# Nanobody substitutions against the mycofactocin system protein MftB

The target is MftB from an unclassified Sanguibacter.

Target sequence: MSYVLNPSLEIVEAEGGGIALDKKSGAYLQLNPLGFTVLQAMIDGRSLAEIHDDLVQEFPEQAGRIGADLDALEQDLLARSVVKKARR

Starting nanobody, numbered sequentially along the chain: QVQLQESGGGLVAAGGSLRLSCAASGNTSSIIATGWYRQAPGKERELVASIIAGVLTNYADSVKGRFTISRDNAKNTVYLAMASLKPEDTAVYYCAADVRYSGGRFGIGDGEYDYWGQGTQVTVSS

In silico complex, binder last:
């Protein structure tokens, strides 16, 4: 499963996280540093399973929560139309 | 924990120019976005321009090409340069700021302007 960024959004990495801006409305979202890293990996074509494994390796003491937290982030990004699921 | 002070308003003839300033104080390092709003009598407050993460700018269609937003990080000040002013630009102009979101492991949240200045009047005479 892969994802594409909603084409109406412009994203930028910022100190302390990232920003997704809808240039037509001026509305924007803030993402914290780890959330922005995950978004970038998703739109770069990484699967959630690959991202999960990388995060567990980086943060082994938090491994039990990473899967649920990633699923929640994916659902939030889809619900807000930040990303769309892409064809293989 | 953030205070905003607008300045630079006044009376100007149509076709003229003004530059508004929004000086920030307090916990200014937390500011991620600054916006300029305006409200004319009997109308709703509307976003005019914003600068987000110091680099992303956005403008209402009614001011594109005439207004420019910019930031001087050393002075903690955001400017709105207004050119080719029209009587329709007459309003109280407000500066507003949003601060960094810090929730959860993968926190995501809507940008919201929680801090507001008291406003500066701009009047464009015909």
């Amino acid at each position: 499963m892969s994802y594409v960024l909603n084409p109406s959004l412009e994203i930028v990495e910022a100190e302390g996280g990232g920003i997704a801006l809808d240039k037509k409305s001026g509305a924007y979202l803030q993402l914290n540093p780890l959330g922005f890293t995950v978004l970038q990996a998703m739109i770069d074509g990484r699967s959630l399973a690959e991202i999960h494994d990388d995060l567990v390796q980086e943060f082994p003491e938090q491994a039990g929560r990473i899967g649920a937290d990633l699923d929640a982030l994916e659902q939030d990004l889809l619900a807000r139309s930040v990303v769309k699921k892409a064809r293989r | 924990q953030v205070q905003l002070q607008e300045s630079g308003g006044g009376l100007v003839a149509a076709g003229g120019s003004l530059r508004l300033s929004c000086a920030a104080s307090g916990n200014t390092s937390s500011i991620i976005a600054t916006g300029w709003y305006r409200q004319a009598p009997g109308k709703e407050r509307e976003l005019v321009a914003s600068i987000i993460a110091g680099v992303l700018t956005n403008y209402a269609d009614s001011v594109k090409g005439r207004f420019t937003i910019s930031r001087d990080n050393a002075k903690n000040t955001v400017y709105l340069a207004m050119a080719s002013l029209k009587p329709e630009d007459t309003a109280v102009y407000y500066c507003a700021a949003d601060v960094r979101y810090s929730g959860g492991r993968f926190g995501i949240g809507d940008g919201e302007y929680d801090y507001w200045g008291q406003g500066t009047q701009v009047t464009v005479s015909s």

Every structure here is a prediction, and every verdict on binding is computed from those structures rather than measured.

## 1. F106K/G109P/D110L

Where does F106K/G109P/D110L land relative to the template, the best design so far and here the starting nanobody?

Far below it in predicted binding. In the binder's CDR3, Phe106 sits against a largely hydrophobic helical patch formed by the target's Leu34, Gly35, Val38, Leu55, Asp69, Leu70 and Leu73. Lys106 gives this up for a backbone hydrogen bond to target Gln30, and the pose shifts. Pro109 lacks an amide hydrogen and loses the backbone bond that Gly109 makes to Gln30, while Leu110 forfeits the salt bridge from Asp110 to target Arg80. Any of these losses could contribute.

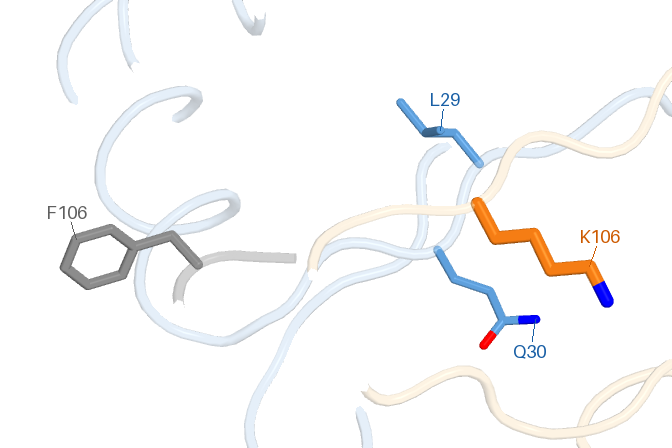
F106K near target Leu29 and Gln30, with the old binder laid onto the new pose, the old side chain gray, the new one orange and target residues blue. Each close-up shows one of several predicted models, with close polar atoms joined by dashes; the description keeps to bonds found in a majority of the models.

## 2. Y113R

Does Y113R weaken or strengthen the binder's association with the target?

It is predicted to weaken it greatly. Tyr113 in CDR3 packs against Tyr28 on a target strand, which Arg113 only grazes. Hydrogen bonds from binder Asp98 to target Gln30 and from binder Arg100 to the target's Glu15 backbone also disappear. A flexible, charged chain seems a poor replacement for a ring here.

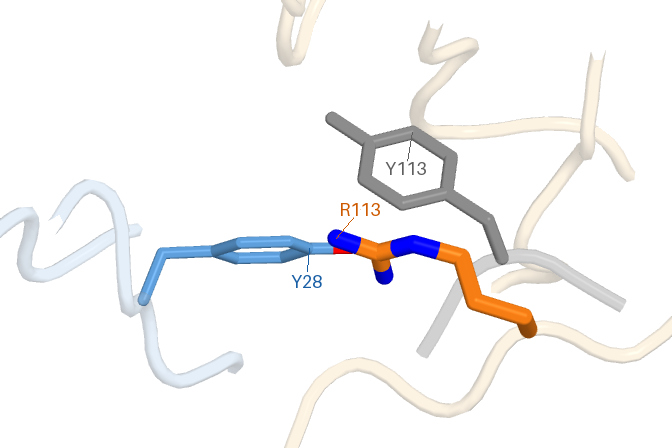
Y113R beside target Tyr28.

## 3. G109V

How does G109V affect the binder's recognition of the target?

Predicted recognition improves. Val109 in CDR3 keeps glycine's backbone hydrogen bond to target Gln30, and neighbouring Ile108 gains packing on target Leu29. Valine favors an extended backbone, so it may steady this stretch against the target's strand. G109V enters the template.

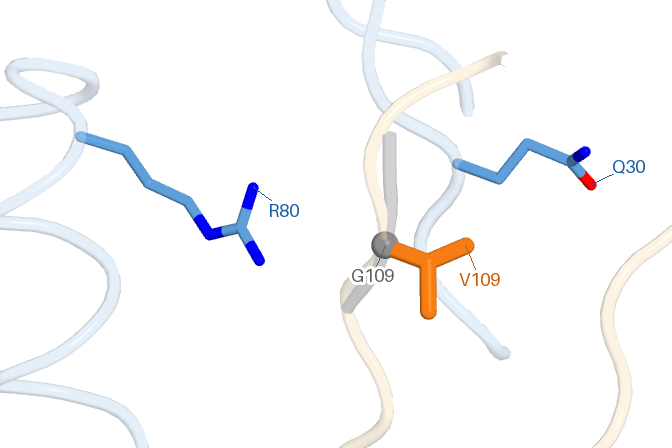
G109V with target Gln30 and Arg80.

## 4. Y101R/R105F/I108L

Where does Y101R/R105F/I108L, all within CDR3, stand against the template?

Above it, by prediction. Arg105 has a salt bridge to target Asp69 and a hydrogen bond to Gln62, but lies near the like charge of target Arg65. Phe105 trades these for broad packing on the target's Leu34, Phe59, Gln62, Arg65, Ile66 and Asp69. Leu108 keeps target Leu31 and exchanges Leu29, Asp76 and Arg80 for Leu73 and Leu77. Arg101 retains a backbone bond to target Gln30 but loses tyrosine's packing there.

Better hydrophobic coverage of the helices is a plausible explanation, though no single substitution can take the credit. All three are carried forward.

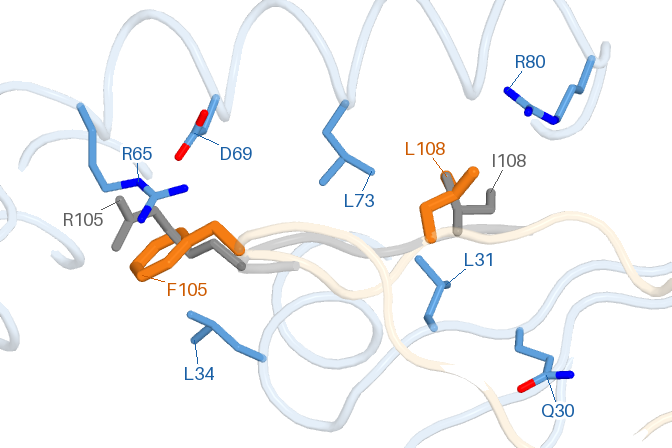
R105F and I108L among target Gln30, Leu31, Leu34, Arg65, Asp69, Leu73 and Arg80.

## 5. I32T/R100H/F106T

Is the association stronger or weaker with I32T/R100H/F106T?

Much weaker, according to the prediction. Of the target patch that Phe106 covers, the small, polar Thr106 reaches only Gly35 and Leu73. His100 rests on target Gly16 and lacks arginine's hydrogen bond to the Glu15 backbone. In CDR1, Thr32 bonds to target Gln30, whereas Ile32 packs on Ile19. Uncovering the hydrophobic patch is a likely cost, but it is not tested alone.

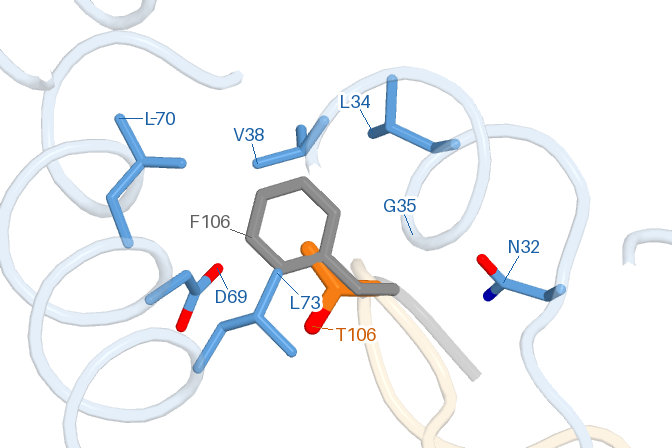
F106T with target Asn32, Leu34, Gly35, Val38, Asp69, Leu70 and Leu73.

## 6. V55Y/N58D/D98Q

What does V55Y/N58D/D98Q do to recognition?

Predicted recognition suffers badly. In the template, CDR2 residues Val55 and Asn58 touch target Val12 and Lys23 respectively, and Asp98 in CDR3 hydrogen-bonds to target Tyr28 and Gln30. This candidate cannot be placed on the target with confidence, so its contacts cannot explain the result.

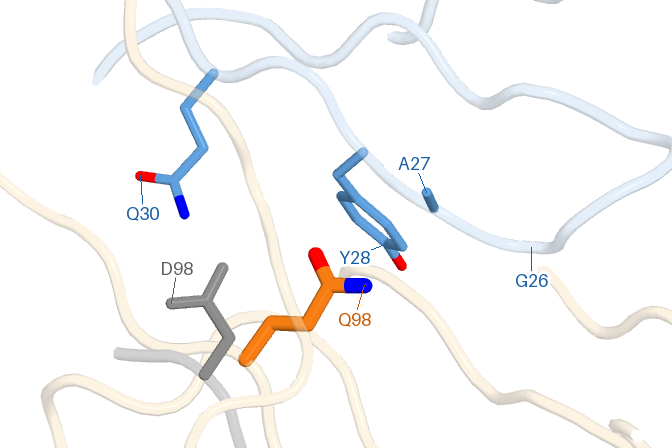
D98Q with target Gly26, Ala27, Tyr28 and Gln30.

## 7. D98L

How does D98L compare with the template?

It falls far below in predicted binding. Leu98 packs on target Ile19 and Tyr28 but cannot form the side-chain hydrogen bonds that Asp98 makes to Tyr28 and Gln30. Binder Ala33 also loses its contact with Tyr28. This site appears to need a well-placed hydrogen-bond acceptor more than extra hydrophobic surface.

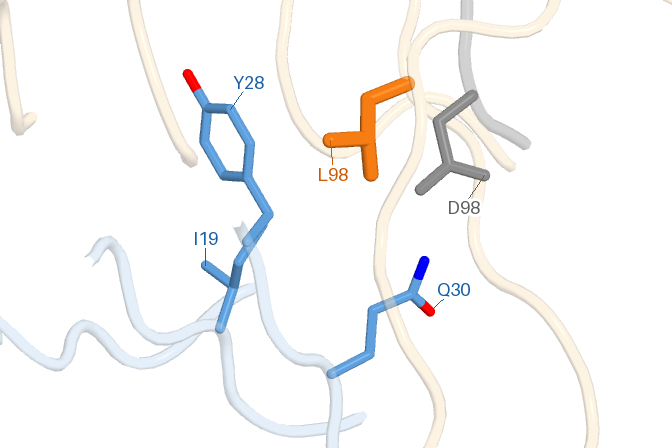
D98L with target Ile19, Tyr28 and Gln30.

## 8. A53V/T57Y/G107I

Does A53V/T57Y/G107I tighten or loosen the association?

It is expected to loosen it sharply. Ala53 in CDR2 and Gly107 in CDR3 hardly meet the target, whereas Val53 packs on its Ile19 and Ile107 on its Leu29, Leu73 and Asp76. However, Tyr57 has no lasting contact, losing threonine's backbone bond to target Lys23, and binder Asp98 and Val99 lose their bonds to target Gln30. The added bulk may displace the loops, though which substitution is responsible is unclear.

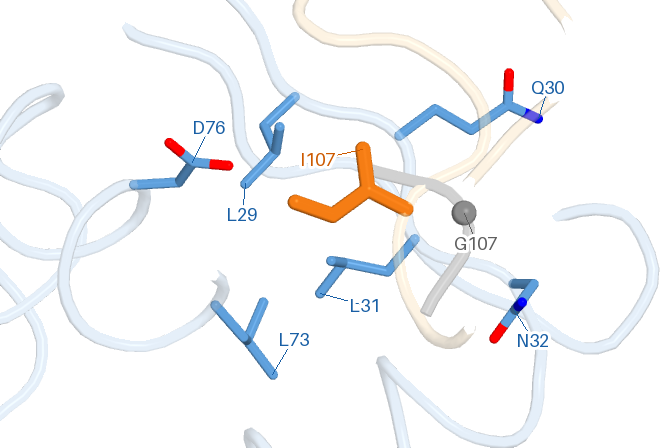
G107I with target Leu29, Gln30, Leu31, Asn32, Leu73 and Asp76.

## 9. L108M

What effect does L108M have on how well the binder recognises MftB?

Recognition looks essentially the same in the prediction. Like leucine, Met108 in CDR3 packs on target Leu31 and Leu73, and it swaps Leu77 for Leu29 and Asp76. The site seems to accept either aliphatic shape. The template keeps Leu108.

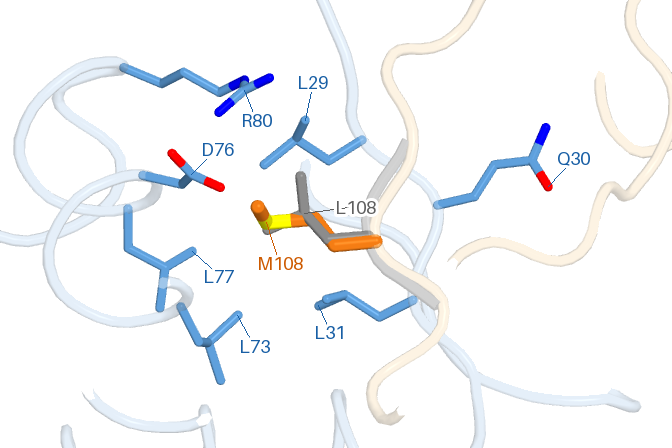
L108M among target Leu29, Gln30, Leu31, Leu73, Asp76, Leu77 and Arg80.

## 10. Y113F

Where does Y113F land relative to the template?

On par in predicted binding. Phe113 packs on target Tyr28 as tyrosine does. Taken with the arginine candidate, this suggests that the ring matters and the hydroxyl is dispensable. Tyr113 stays.

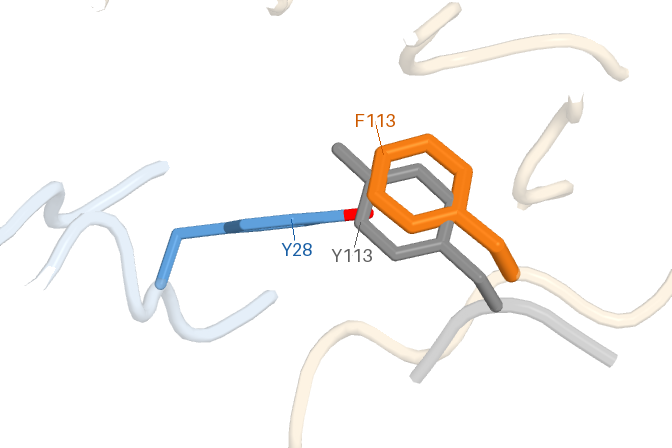
Y113F beside target Tyr28.

## 11. E112V

Does E112V weaken or strengthen the association?

It is predicted to do neither. Glutamate and valine at this CDR3 position both merely brush target Tyr28, which probably explains why removing the charge matters so little. Glu112 is retained.

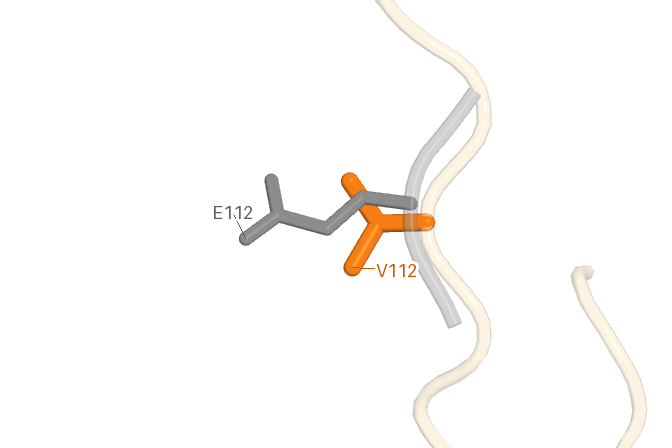
E112V, with no target residue close enough to be drawn.

## 12. N58Y

How does recognition respond to N58Y?

It improves, as modelled. Asn58 in CDR2 touches only target Lys23. The larger Tyr58 spreads across the target's Leu21, Lys23, Ser25 and Gly26, and binder Leu56 regains packing on target Ile19. A flat ring seems well suited to covering this loop and its flanking strands. N58Y joins the template.

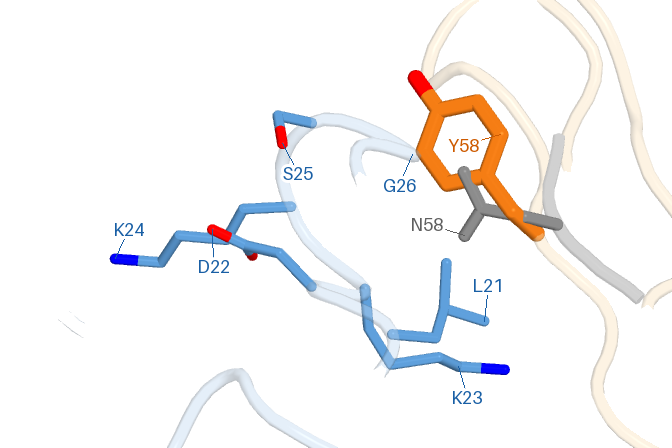
N58Y with target Leu21, Asp22, Lys23, Lys24, Ser25 and Gly26.

## 13. L56A

Where does L56A sit in relation to the template?

About level in predicted binding. Leu56 in CDR2 packs on the target's strand residues Glu10, Val12, Ile19 and Leu21. Ala56 makes only glancing contact, and binder Tyr58 loses target Leu21 too. The contacts do not explain why this costs so little, a reminder that a residue can touch widely without being essential. The template keeps Leu56.

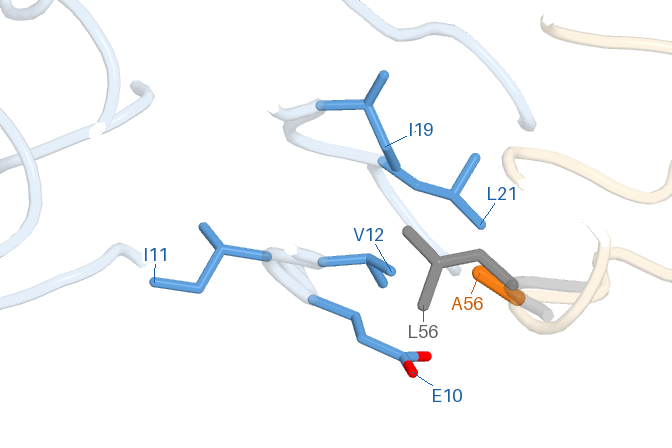
L56A with target Glu10, Ile11, Val12, Ile19 and Leu21.

## 14. Y58N/R101Y/F105M

Does Y58N/R101Y/F105M make the association stronger or weaker?

Weaker, by prediction. Asn58 falls back to touching target Lys23 alone, and Tyr101 keeps the same backbone bond to target Gln30 as arginine. Met105 still packs on the target's Gln62, Arg65, Ile66 and Asp69, but misses Leu34 and Phe59. Undoing the favorable N58Y could account for the decline by itself, so methionine's share is uncertain.

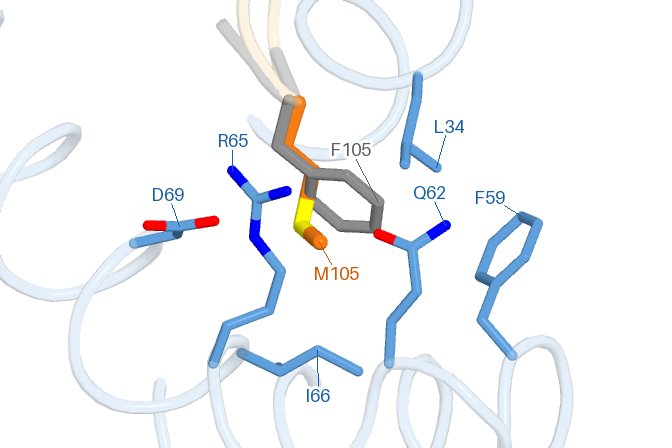
F105M with target Leu34, Phe59, Gln62, Arg65, Ile66 and Asp69.

## 15. G104L

What happens to recognition with G104L?

Predicted recognition deteriorates severely. Gly104 in CDR3 scarcely touches target Asn32. Leu104 gains a backbone hydrogen bond to it, but binder Phe106 loses both its own backbone bond to Asn32 and its packing on target Gly35. Glycine may permit a loop shape that seats Phe106 and that leucine adopts less easily.

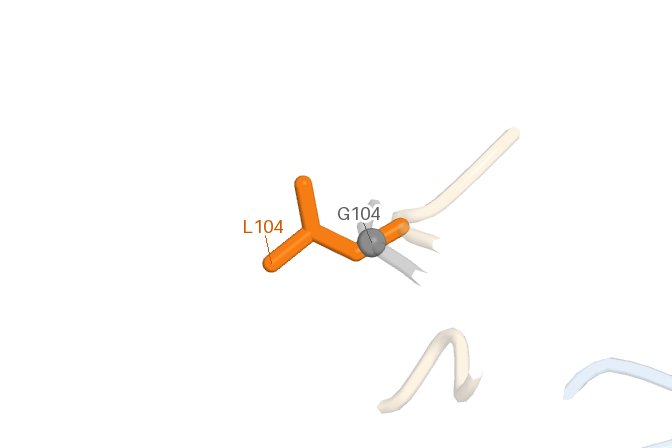
G104L, with no target residue near enough to be shown.

## 16. T57Q

Where does T57Q land against the template?

On par, as computed. Threonine and glutamine at this CDR2 position make the same backbone hydrogen bond to target Lys23. The side chain seems to matter little as long as that bond survives, which it does not in the candidate carrying Tyr57. Thr57 stays.

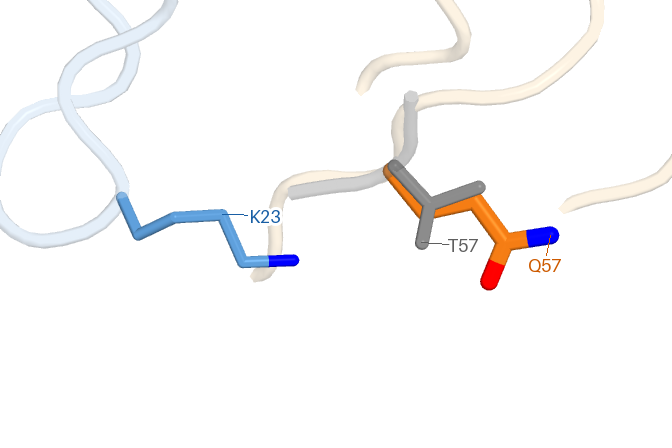
T57Q beside target Lys23.

## Which design comes out best?

The best carries N58Y/Y101R/R105F/I108L/G109V. It is predicted to bind far better than the starting nanobody, and its interface is modelled with confidence.

Final sequence: QVQLQESGGGLVAAGGSLRLSCAASGNTSSIIATGWYRQAPGKERELVASIIAGVLTYYADSVKGRFTISRDNAKNTVYLAMASLKPEDTAVYYCAADVRRSGGFFGLVDGEYDYWGQGTQVTVSS

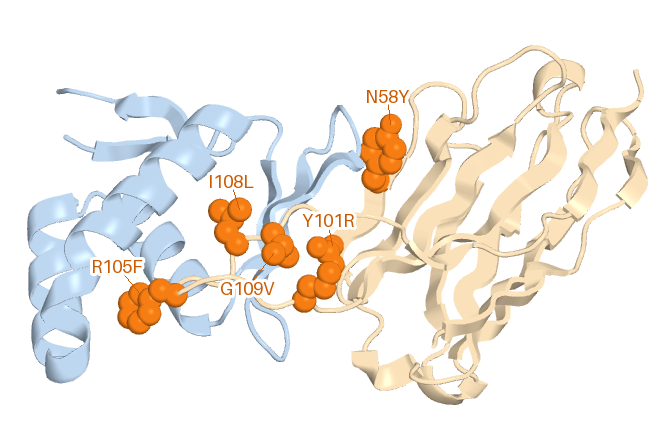
The whole final complex, with the target pale blue, the binder pale orange and the side chains that differ from the start as orange spheres.

## What does this target want from a binder?

On the target's helices, the predictions favor hydrophobic side chains from CDR3: phenylalanine at binder positions 105 and 106, and leucine or methionine at 108. The evidence for both phenylalanines comes only from combined substitutions.

Along the target's strands, they favor Asp98 bonding to target Tyr28 and Gln30, an aromatic ring at 113 against Tyr28, and valine over glycine at 109, with its backbone bond to Gln30 intact. In CDR2, they favor Tyr58 over the target loop around Lys23. The best design also keeps binder Arg100 bonded to the target's Glu15 backbone and binder Asp110 paired with target Arg80, though neither is tested alone. Binder positions 56, 57 and 112 tolerate alanine, glutamine and valine respectively.

The predictions disfavor leucine at 98 or 104 and arginine at 113. Combinations that put a polar residue at 106, proline at 109 or bulk at 107 also fare poorly. In general, added packing looks useful here when it preserves the hydrogen bonds to target Tyr28 and Gln30 and leaves binder Phe106 seated.